Side-chain changes in a minibinder against a GST N-terminal domain-containing protein

The binder covers a mostly helical patch of its target, a GST N-terminal domain-containing protein. Proline, leucine and isoleucine form a nonpolar surface there, with a loop tryptophan and several acidic residues nearby.

Target sequence: MALTFYHVEWCPECLIVRDKLEELGVPYESVIVPDLRPLRKKVFEVSGQYYVPVLKDGDKVLSETRDILSYLETTYGSKAARS

Starting sequence of the 88-residue minibinder: SRRRIRRIRRKYRRLIRKWKRAMRRQKRRTKRMLLRLIRESQGQGLLHQLLLQLLPMAMAQFDREMVEGEQMLRAHMEREIAAVRAAQ

Predicted starting complex, target first:
């Protein structure tokens, strides 16, 4: 139930995901990872690959930006309106 | 609606500026690091020569990524605009 977001500051797709998280007001743990892909041990351990962004929500791990944005919108974007 | 599309365009202009600022900071940090390594490698022949080649290659890569990243952000903007138009 806790979101963890693996990212780097200068990645454009990471920026899109960060902006979505801010827009939705969803609390998350920010894990800034090394700039060099081979050094991103945490990202590999979580997702089986070295690219960012990666979003972890409990047992769910998402590594495609479009999937991350869709997941955030469907899971958190309309919760108040759906109840 | 024209109001929602204007908001999307304004959002992405802000995001592109923010991203370019972060990219320029990273480029400066990388340049500083490589220049330090070049100075520290004086007298180490091959390593020094490789670092001298790496510096301009790294700078050019940042410039390419700045162009490509802006194109990616604009593509995401157009996707959001298209979704608004399809909903009308």
């Amino acid at each position: 139930m806790a979101l963890t977001f693996y990212h780097v500051e200068w990645c454009p797709e990471c920026l899109i995901v960060r902006d979505k998280l801010e827009e939705l007001g969803v609390p998350y743990e920010s894990v800034i990872v090394p700039d060099l892909r081979p050094l991103r041990k945490k990202v590999f351990e979580v997702s089986g690959q070295y690219y960012v962004p990666v979003l972890k929500d409990g047992d769910k791990v998402l590594s495609e930006t479009r999937d991350i944005l869709s997941y955030l919108e469907t899971t958190y974007g309309s919760k108040a309106a759906r109840s | 609606s024209r109001r929602r599309i204007r908001r999307i365009r304004r959002k992405y202009r802000r995001l592109i500026r923010k991203w370019k600022r972060a990219m320029r900071r990273q480029k400066r940090r990388t340049k500083r690091m490589l220049l330090r390594l070049i100075r520290e490698s004086q007298g180490q022949g091959l390593l020094h020569q490789l670092l001298l080649q790496l510096l301009p290659m790294a700078m050019a890569q940042f410039d390419r990524e700045m162009v490509e990243g802006e194109q990616m952000l604009r593509a995401h903007m157009e996707r959001e605009i298209a979704a608004v138009r399809a909903a009308q």

All structures here are modeled, and every effect on binding is a prediction rather than a measurement. Binder helix 1 runs past the target's helical Pro12, Leu15 and Asp19 to its loop residues Trp10 and Asp35, while helix 2 meets target Pro12, Glu13, Ile16 and Thr65. Each mutant is made from and compared with the best design so far, called the parent sequence.

Q: Does p.Leu73Gly make this design a weaker binder of the target?

A: Yes, it is predicted to be far weaker. Leu73, in helix 2, rests against target Pro12 and Ile16, and with glycine the binder cannot be placed reliably on the target. Glycine removes a nonpolar side chain and tends to loosen helices, so both effects may contribute. Leu73 stays.

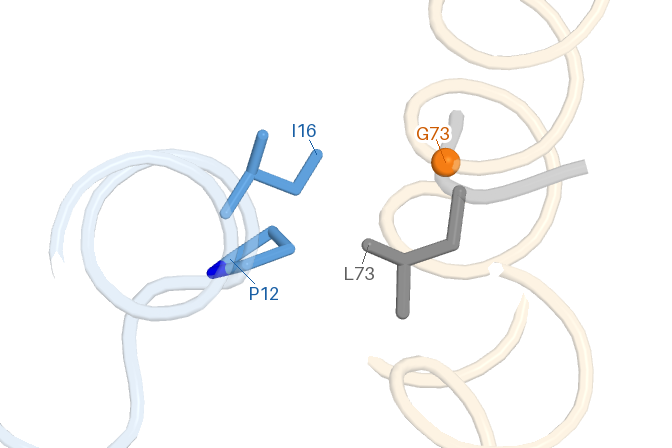
Close-up of p.Leu73Gly with target Pro12 and Ile16, with the old side chain gray, the new one orange and target residues blue. Throughout, dashed lines are the polar contacts of just the one model drawn; the text goes by what most predictions agree on, which may be fewer bonds.

Q: Is p.Gln26Arg likely to strengthen binding?

A: Yes, likely. Gln26, in helix 1, lies against target Trp10 and hydrogen-bonds to target Asp35. Arginine keeps the tryptophan contact and forms a salt bridge with the aspartate, suggesting that a long, positive side chain suits this spot. Arg26 joins the parent sequence.

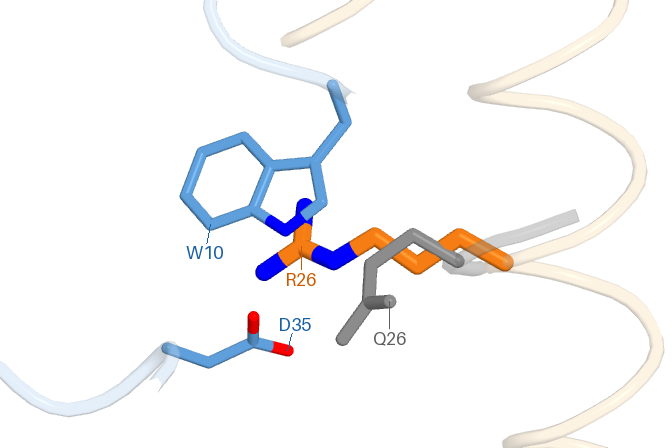
The p.Gln26Arg change beside target Trp10 and Asp35.

Q: What would you expect if p.Leu73Phe were applied to the binder?

A: Expect roughly unchanged binding. Phenylalanine still covers target Pro12 and Ile16 and also reaches target Leu15, but binder Trp19 loses its own contact with that leucine. The gain and loss may cancel, and Leu73 is retained.

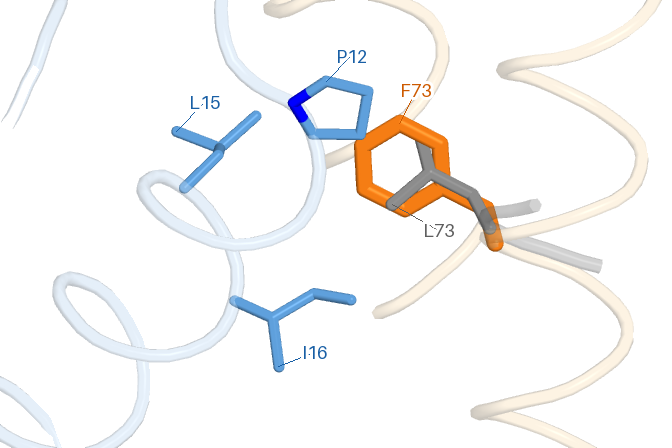
The p.Leu73Phe change with target Pro12, Leu15 and Ile16.

Q: What consequence does p.Lys18Thr have for binding?

A: Essentially none is predicted. Lys18, in helix 1, leans on target Leu15, which the shorter threonine only grazes. That contact apparently contributes little. The parent sequence keeps Lys18.

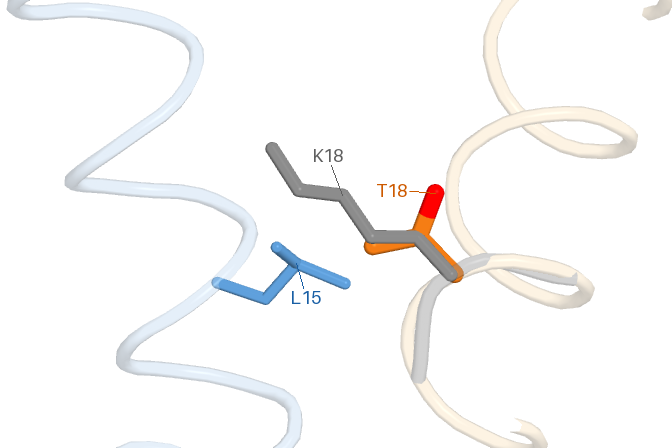
Target Leu15 and the binder's p.Lys18Thr change.

Q: Does p.Tyr12Val leave binding unchanged?

A: No, predicted binding goes down. Tyr12, in helix 1, sits against target Ile16, whereas valine makes no lasting contact with the target. Valine's short, branched side chain is also less suited to a helix, so lost contact may not be the whole explanation. Tyr12 stays.

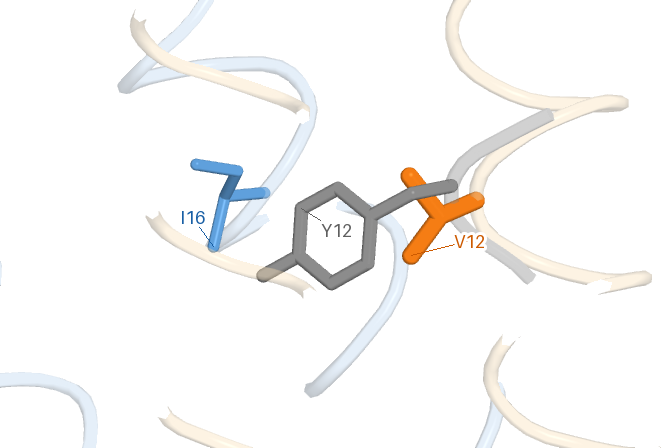
The p.Tyr12Val change near target Ile16.

Q: Does p.Met72Ile weaken the binder's hold on the target?

A: No, the modeled hold is stronger. At this helix 2 position both side chains meet target Pro12 and Glu13, so the contacts do not explain the gain. Possibly isoleucine, being less flexible, gives up less freedom on binding. Ile72 is carried forward with Arg26.

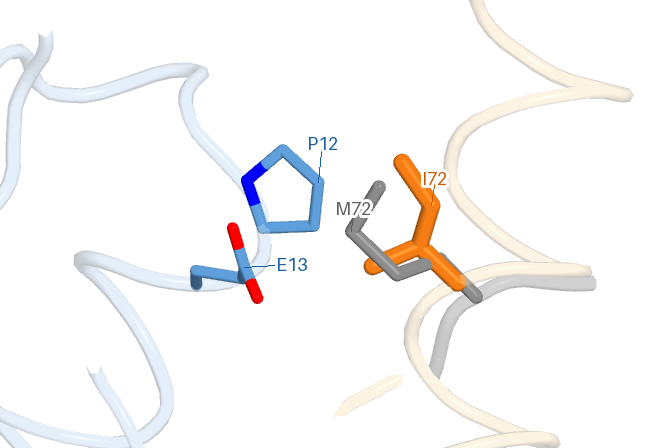
Close-up of p.Met72Ile with target Pro12 and Glu13.

Q: Is p.Lys11Arg likely to strengthen binding?

A: No, it is probably neutral. Lys11, in helix 1, only brushes target Asp19. Arginine forms salt bridges with target Asp19 and Glu23 and a hydrogen bond to the backbone of target Ile16, while binder Ala22 loses touch with target Glu9. The cost of taking charged groups out of water may offset the new bonds. Lys11 remains.

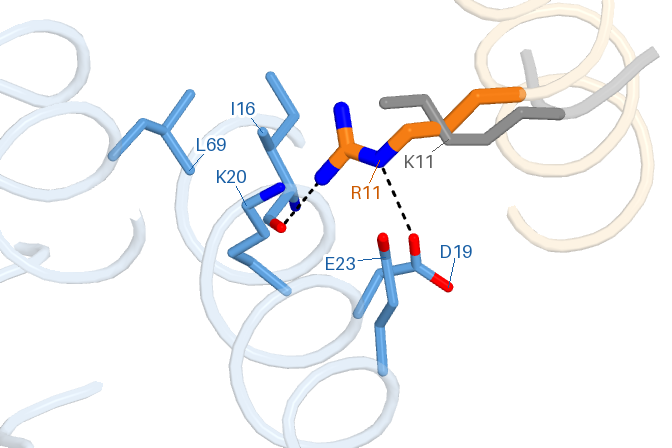
The p.Lys11Arg change with target Ile16, Asp19, Lys20, Glu23 and Leu69.

Q: What would you expect from p.Leu73Gly now that the parent sequence carries Arg26 and Ile72?

A: Expect much weaker binding again. Leucine's contacts with target Pro12 and Ile16 shrink to a faint touch on Ile16. Binder Arg79 comes to lie against target Arg66, but neither this nor the retained changes appear to make up for the missing side chain. The mutant is dropped.

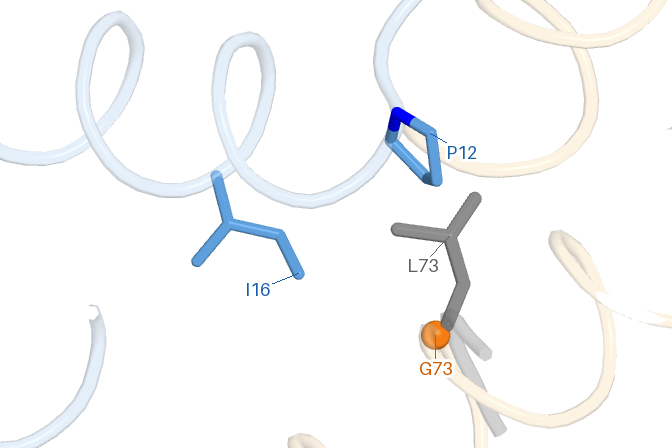
Target Pro12 and Ile16 beside the p.Leu73Gly change.

Q: What does p.Tyr12Phe do to binding?

A: Computed binding stays about level. Phenylalanine, like valine, fails to keep tyrosine's steady contact with target Ile16, so that contact alone cannot account for the valine result. A large aromatic residue may instead support the binder's own structure, with the hydroxyl dispensable. Tyr12 is kept.

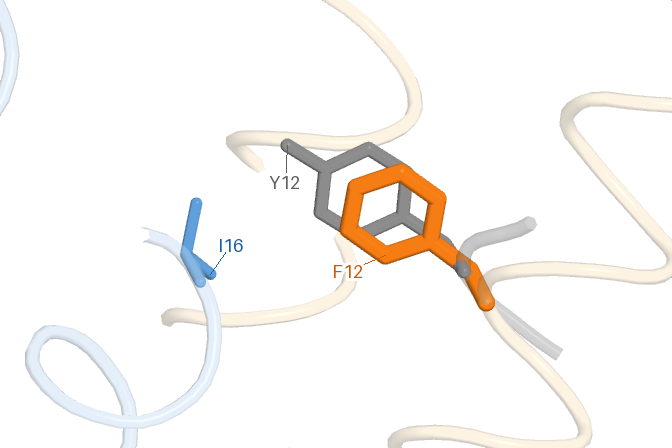
Close-up of p.Tyr12Phe with target Ile16.

Q: Does p.Met23Leu leave binding unchanged?

A: Yes, it is predicted to be about the same. Met23, in helix 1, lies against target Trp10, which leucine hardly reaches. Elsewhere, binder Arg79 gains contact with target Arg66 and binder Ala22 loses it with target Glu9. A close fit at position 23 seems unnecessary, and Met23 stays.

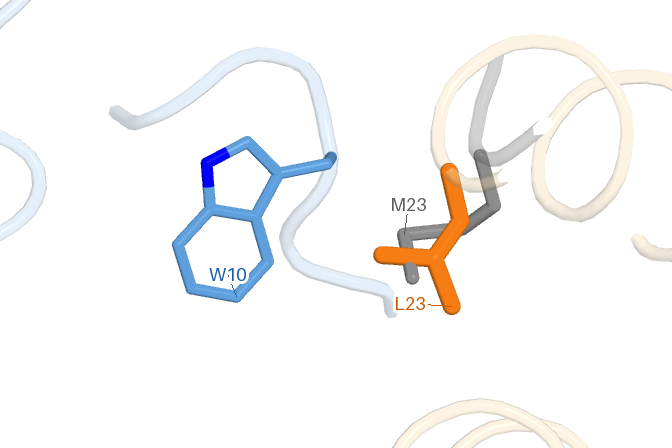
The p.Met23Leu change beside target Trp10.

Q: Does p.Leu15Asn make this design a weaker binder?

A: Yes, weaker in the prediction. The binder's Leu15, in helix 1, contacts the target's Leu15 and Asp19. Asparagine touches only the target leucine, and binder Lys18 loses contact with that residue. A small polar amide is probably a poor cover for this nonpolar surface, so the change is discarded.

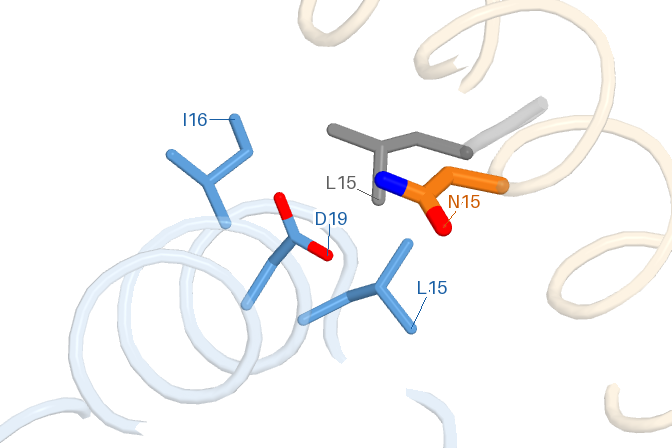
The binder's p.Leu15Asn change with target Leu15, Ile16 and Asp19.

Q: Is p.Met23Tyr likely to strengthen binding?

A: No, it probably makes little difference. Tyrosine meets target Trp10 as methionine does, and binder Arg79 picks up a contact with target Arg66. An aromatic partner for the tryptophan brings no apparent advantage, and the parent sequence stands.

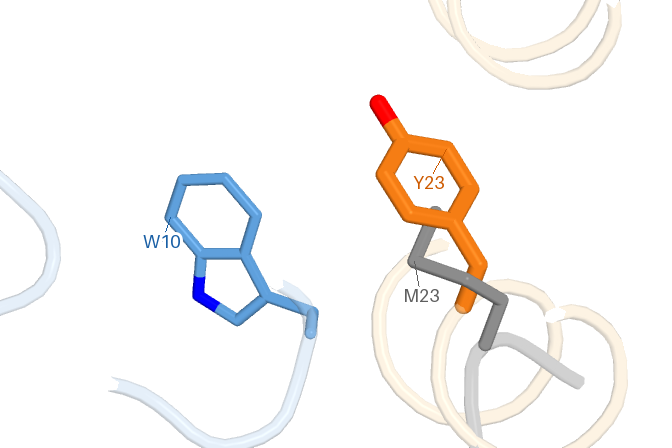
Target Trp10 and the p.Met23Tyr change.

Q: What would you expect if the binder carried p.Met23Val?

A: Expect much the same binding. Valine preserves the contact with target Trp10, although binder Ala22 parts from target Glu9. With leucine, tyrosine and valine all matching methionine, position 23 appears tolerant of size and shape. Met23 remains.

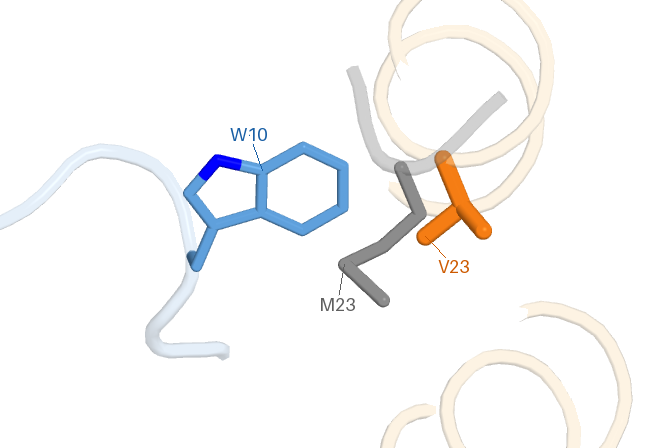
Close-up of p.Met23Val with target Trp10.

Q: What consequence does p.Arg26Met have for binding?

A: Predicted binding becomes weaker. Methionine cannot form arginine's salt bridge with target Asp35 and only skims target Trp10. Other contacts go too: binder Trp19 with target Trp10, binder Ala22 with target Glu9, and the salt bridge from binder Arg25 to that glutamate. Arginine may help seat this stretch of helix against the target's loops, and it is retained.

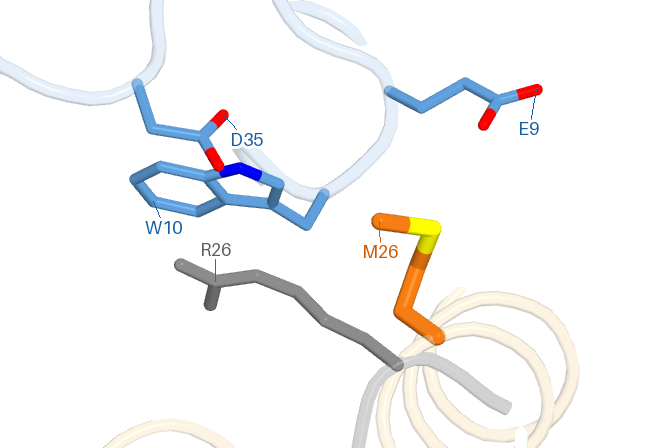
The p.Arg26Met change with target Glu9, Trp10 and Asp35.

Q: Does p.Gly69Met leave binding unchanged?

A: Yes, modeled binding is roughly unchanged. Gly69, in helix 2, scarcely meets target Pro12. Methionine reaches both target Trp10 and Pro12, while binder Tyr12 loses contact with target Ile16. There seems to be room for a side chain here but no net reward for filling it. Gly69 stays.

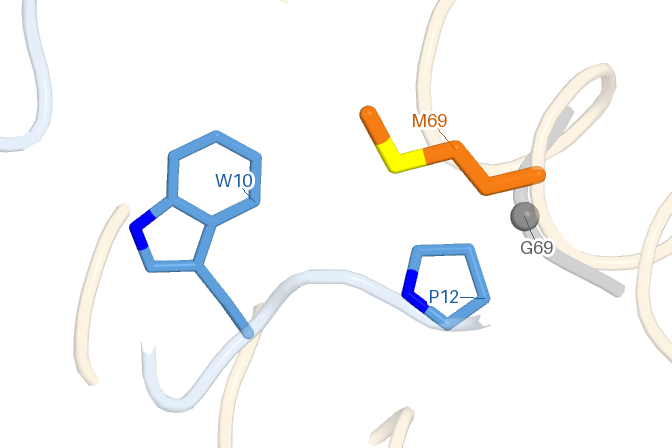
The p.Gly69Met change beside target Trp10 and Pro12.

Q: Does p.Gly69Lys weaken binding to the target?

A: No, binding is predicted to hold about steady. Lysine lies against target Pro12, presumably through its hydrocarbon stem, and binder His76 loses contact with target Thr65. Again a contact gained here comes with one lost elsewhere. The change is not adopted.

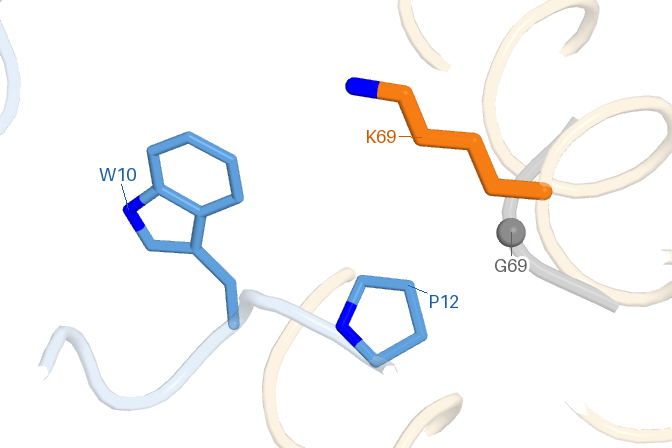
Close-up of p.Gly69Lys with target Trp10 and Pro12.

Q: Is p.Trp19His likely to strengthen binding?

A: Yes, and the predicted gain is large. Trp19, in helix 1, hydrogen-bonds to the backbone of target Trp10 and presses against target Trp10, Pro12 and Leu15. Histidine keeps only the hydrogen bond and the leucine contact. Binder Lys11 now rests on target Asp19, while binder Arg26 loses its salt bridge to target Asp35 and binder His76 leaves target Thr65.

These contacts do not readily explain the gain. Perhaps the smaller ring makes the same hydrogen bond with less crowding. His19 enters the parent sequence.

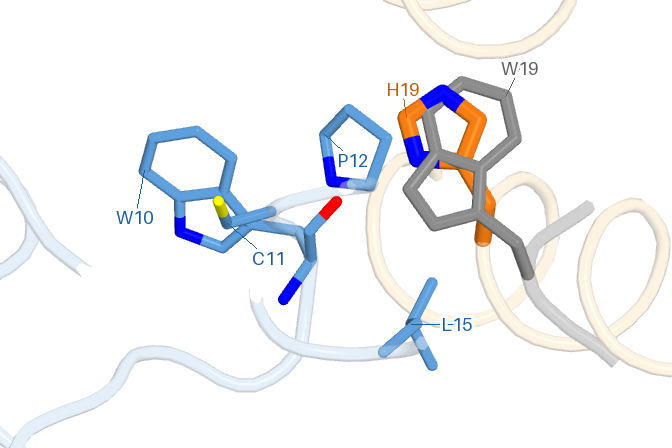
The p.Trp19His change with target Trp10, Cys11, Pro12 and Leu15.

Q: What would you expect if p.Leu73Met were applied to this parent sequence?

A: Expect roughly unchanged binding. Methionine keeps leucine's contacts with target Pro12 and Ile16 and adds target Leu15. Target Pro12 gains binder His19 as a partner but loses binder Ile72, and binder Arg26 and His76 recover their links to target Asp35 and Thr65, respectively. As with phenylalanine, a sizable nonpolar side chain seems to be enough. Leu73 stays.

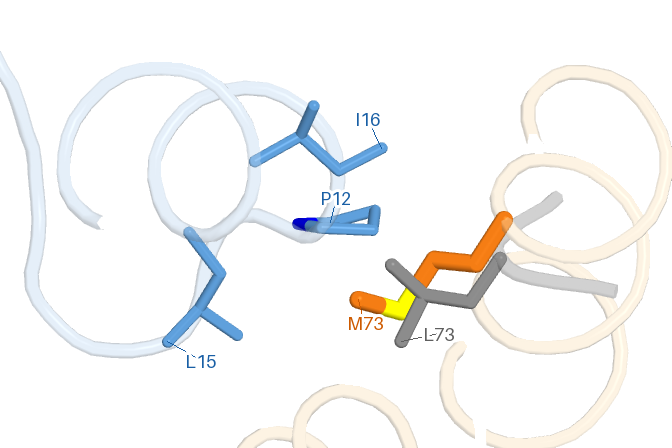
Close-up of p.Leu73Met with target Pro12, Leu15 and Ile16.

Q: What consequence does p.Leu15Lys have for binding?

A: Computed binding becomes weaker. The binder's Leu15 now nestles against target Leu15, Ile16 and Asp19, and lysine trades that fit for a salt bridge with the aspartate. Binder Lys18 also pairs with target Asp19, but binder Arg14 and Lys11 lose their hold on it. Binder Tyr12 leaves target Ile16, while binder His19 gains target Pro12. Taken with the asparagine mutant, this suggests that the position needs nonpolar bulk, which a charge pair does not replace. Leucine is kept.

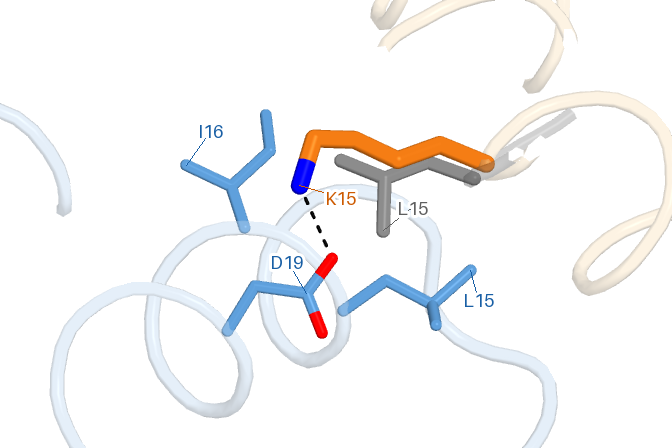
The binder's p.Leu15Lys change beside target Leu15, Ile16 and Asp19.

The best design overall combines p.Trp19His, p.Gln26Arg and p.Met72Ile. It is predicted to bind far better than the starting design, and its interface is modeled with confidence.

Final sequence: SRRRIRRIRRKYRRLIRKHKRAMRRRKRRTKRMLLRLIRESQGQGLLHQLLLQLLPMAMAQFDREMVEGEQILRAHMEREIAAVRAAQ

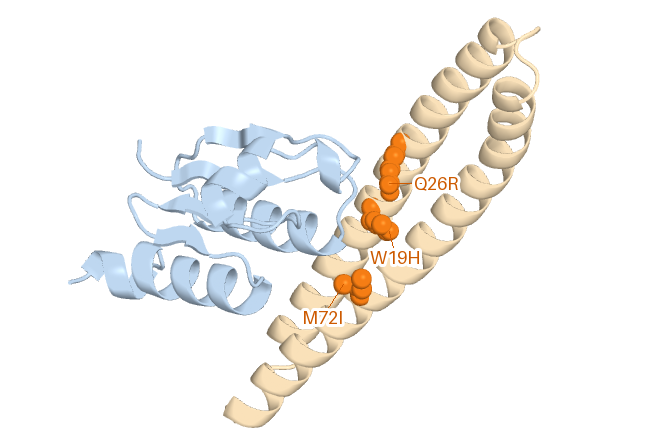
The whole final complex, with the target pale blue, the binder pale orange and side chains that differ from the start as orange spheres.

The predictions favor a binder that covers the target's Pro12, Leu15 and Ile16 with nonpolar side chains. That means leucine at binder position 15, leucine or the comparable phenylalanine or methionine at 73, and isoleucine over methionine at 72. At binder position 19 they strongly favor histidine over tryptophan, with the hydrogen bond to the target Trp10 backbone preserved.

Around this patch they favor an aromatic ring at binder position 12 and arginine at 26, against target Trp10. In the final model it is binder Arg29 that pairs with target Asp35, while binder Arg25 and Arg14 pair with target Glu9 and Asp19, respectively, though no mutant tests these three arginines. Binder positions 11, 18, 23 and 69 tolerate the changes tried, and added contacts there bring no predicted benefit. The choices to avoid are glycine at 73 above all, then asparagine or lysine at 15, valine at 12 and methionine at 26.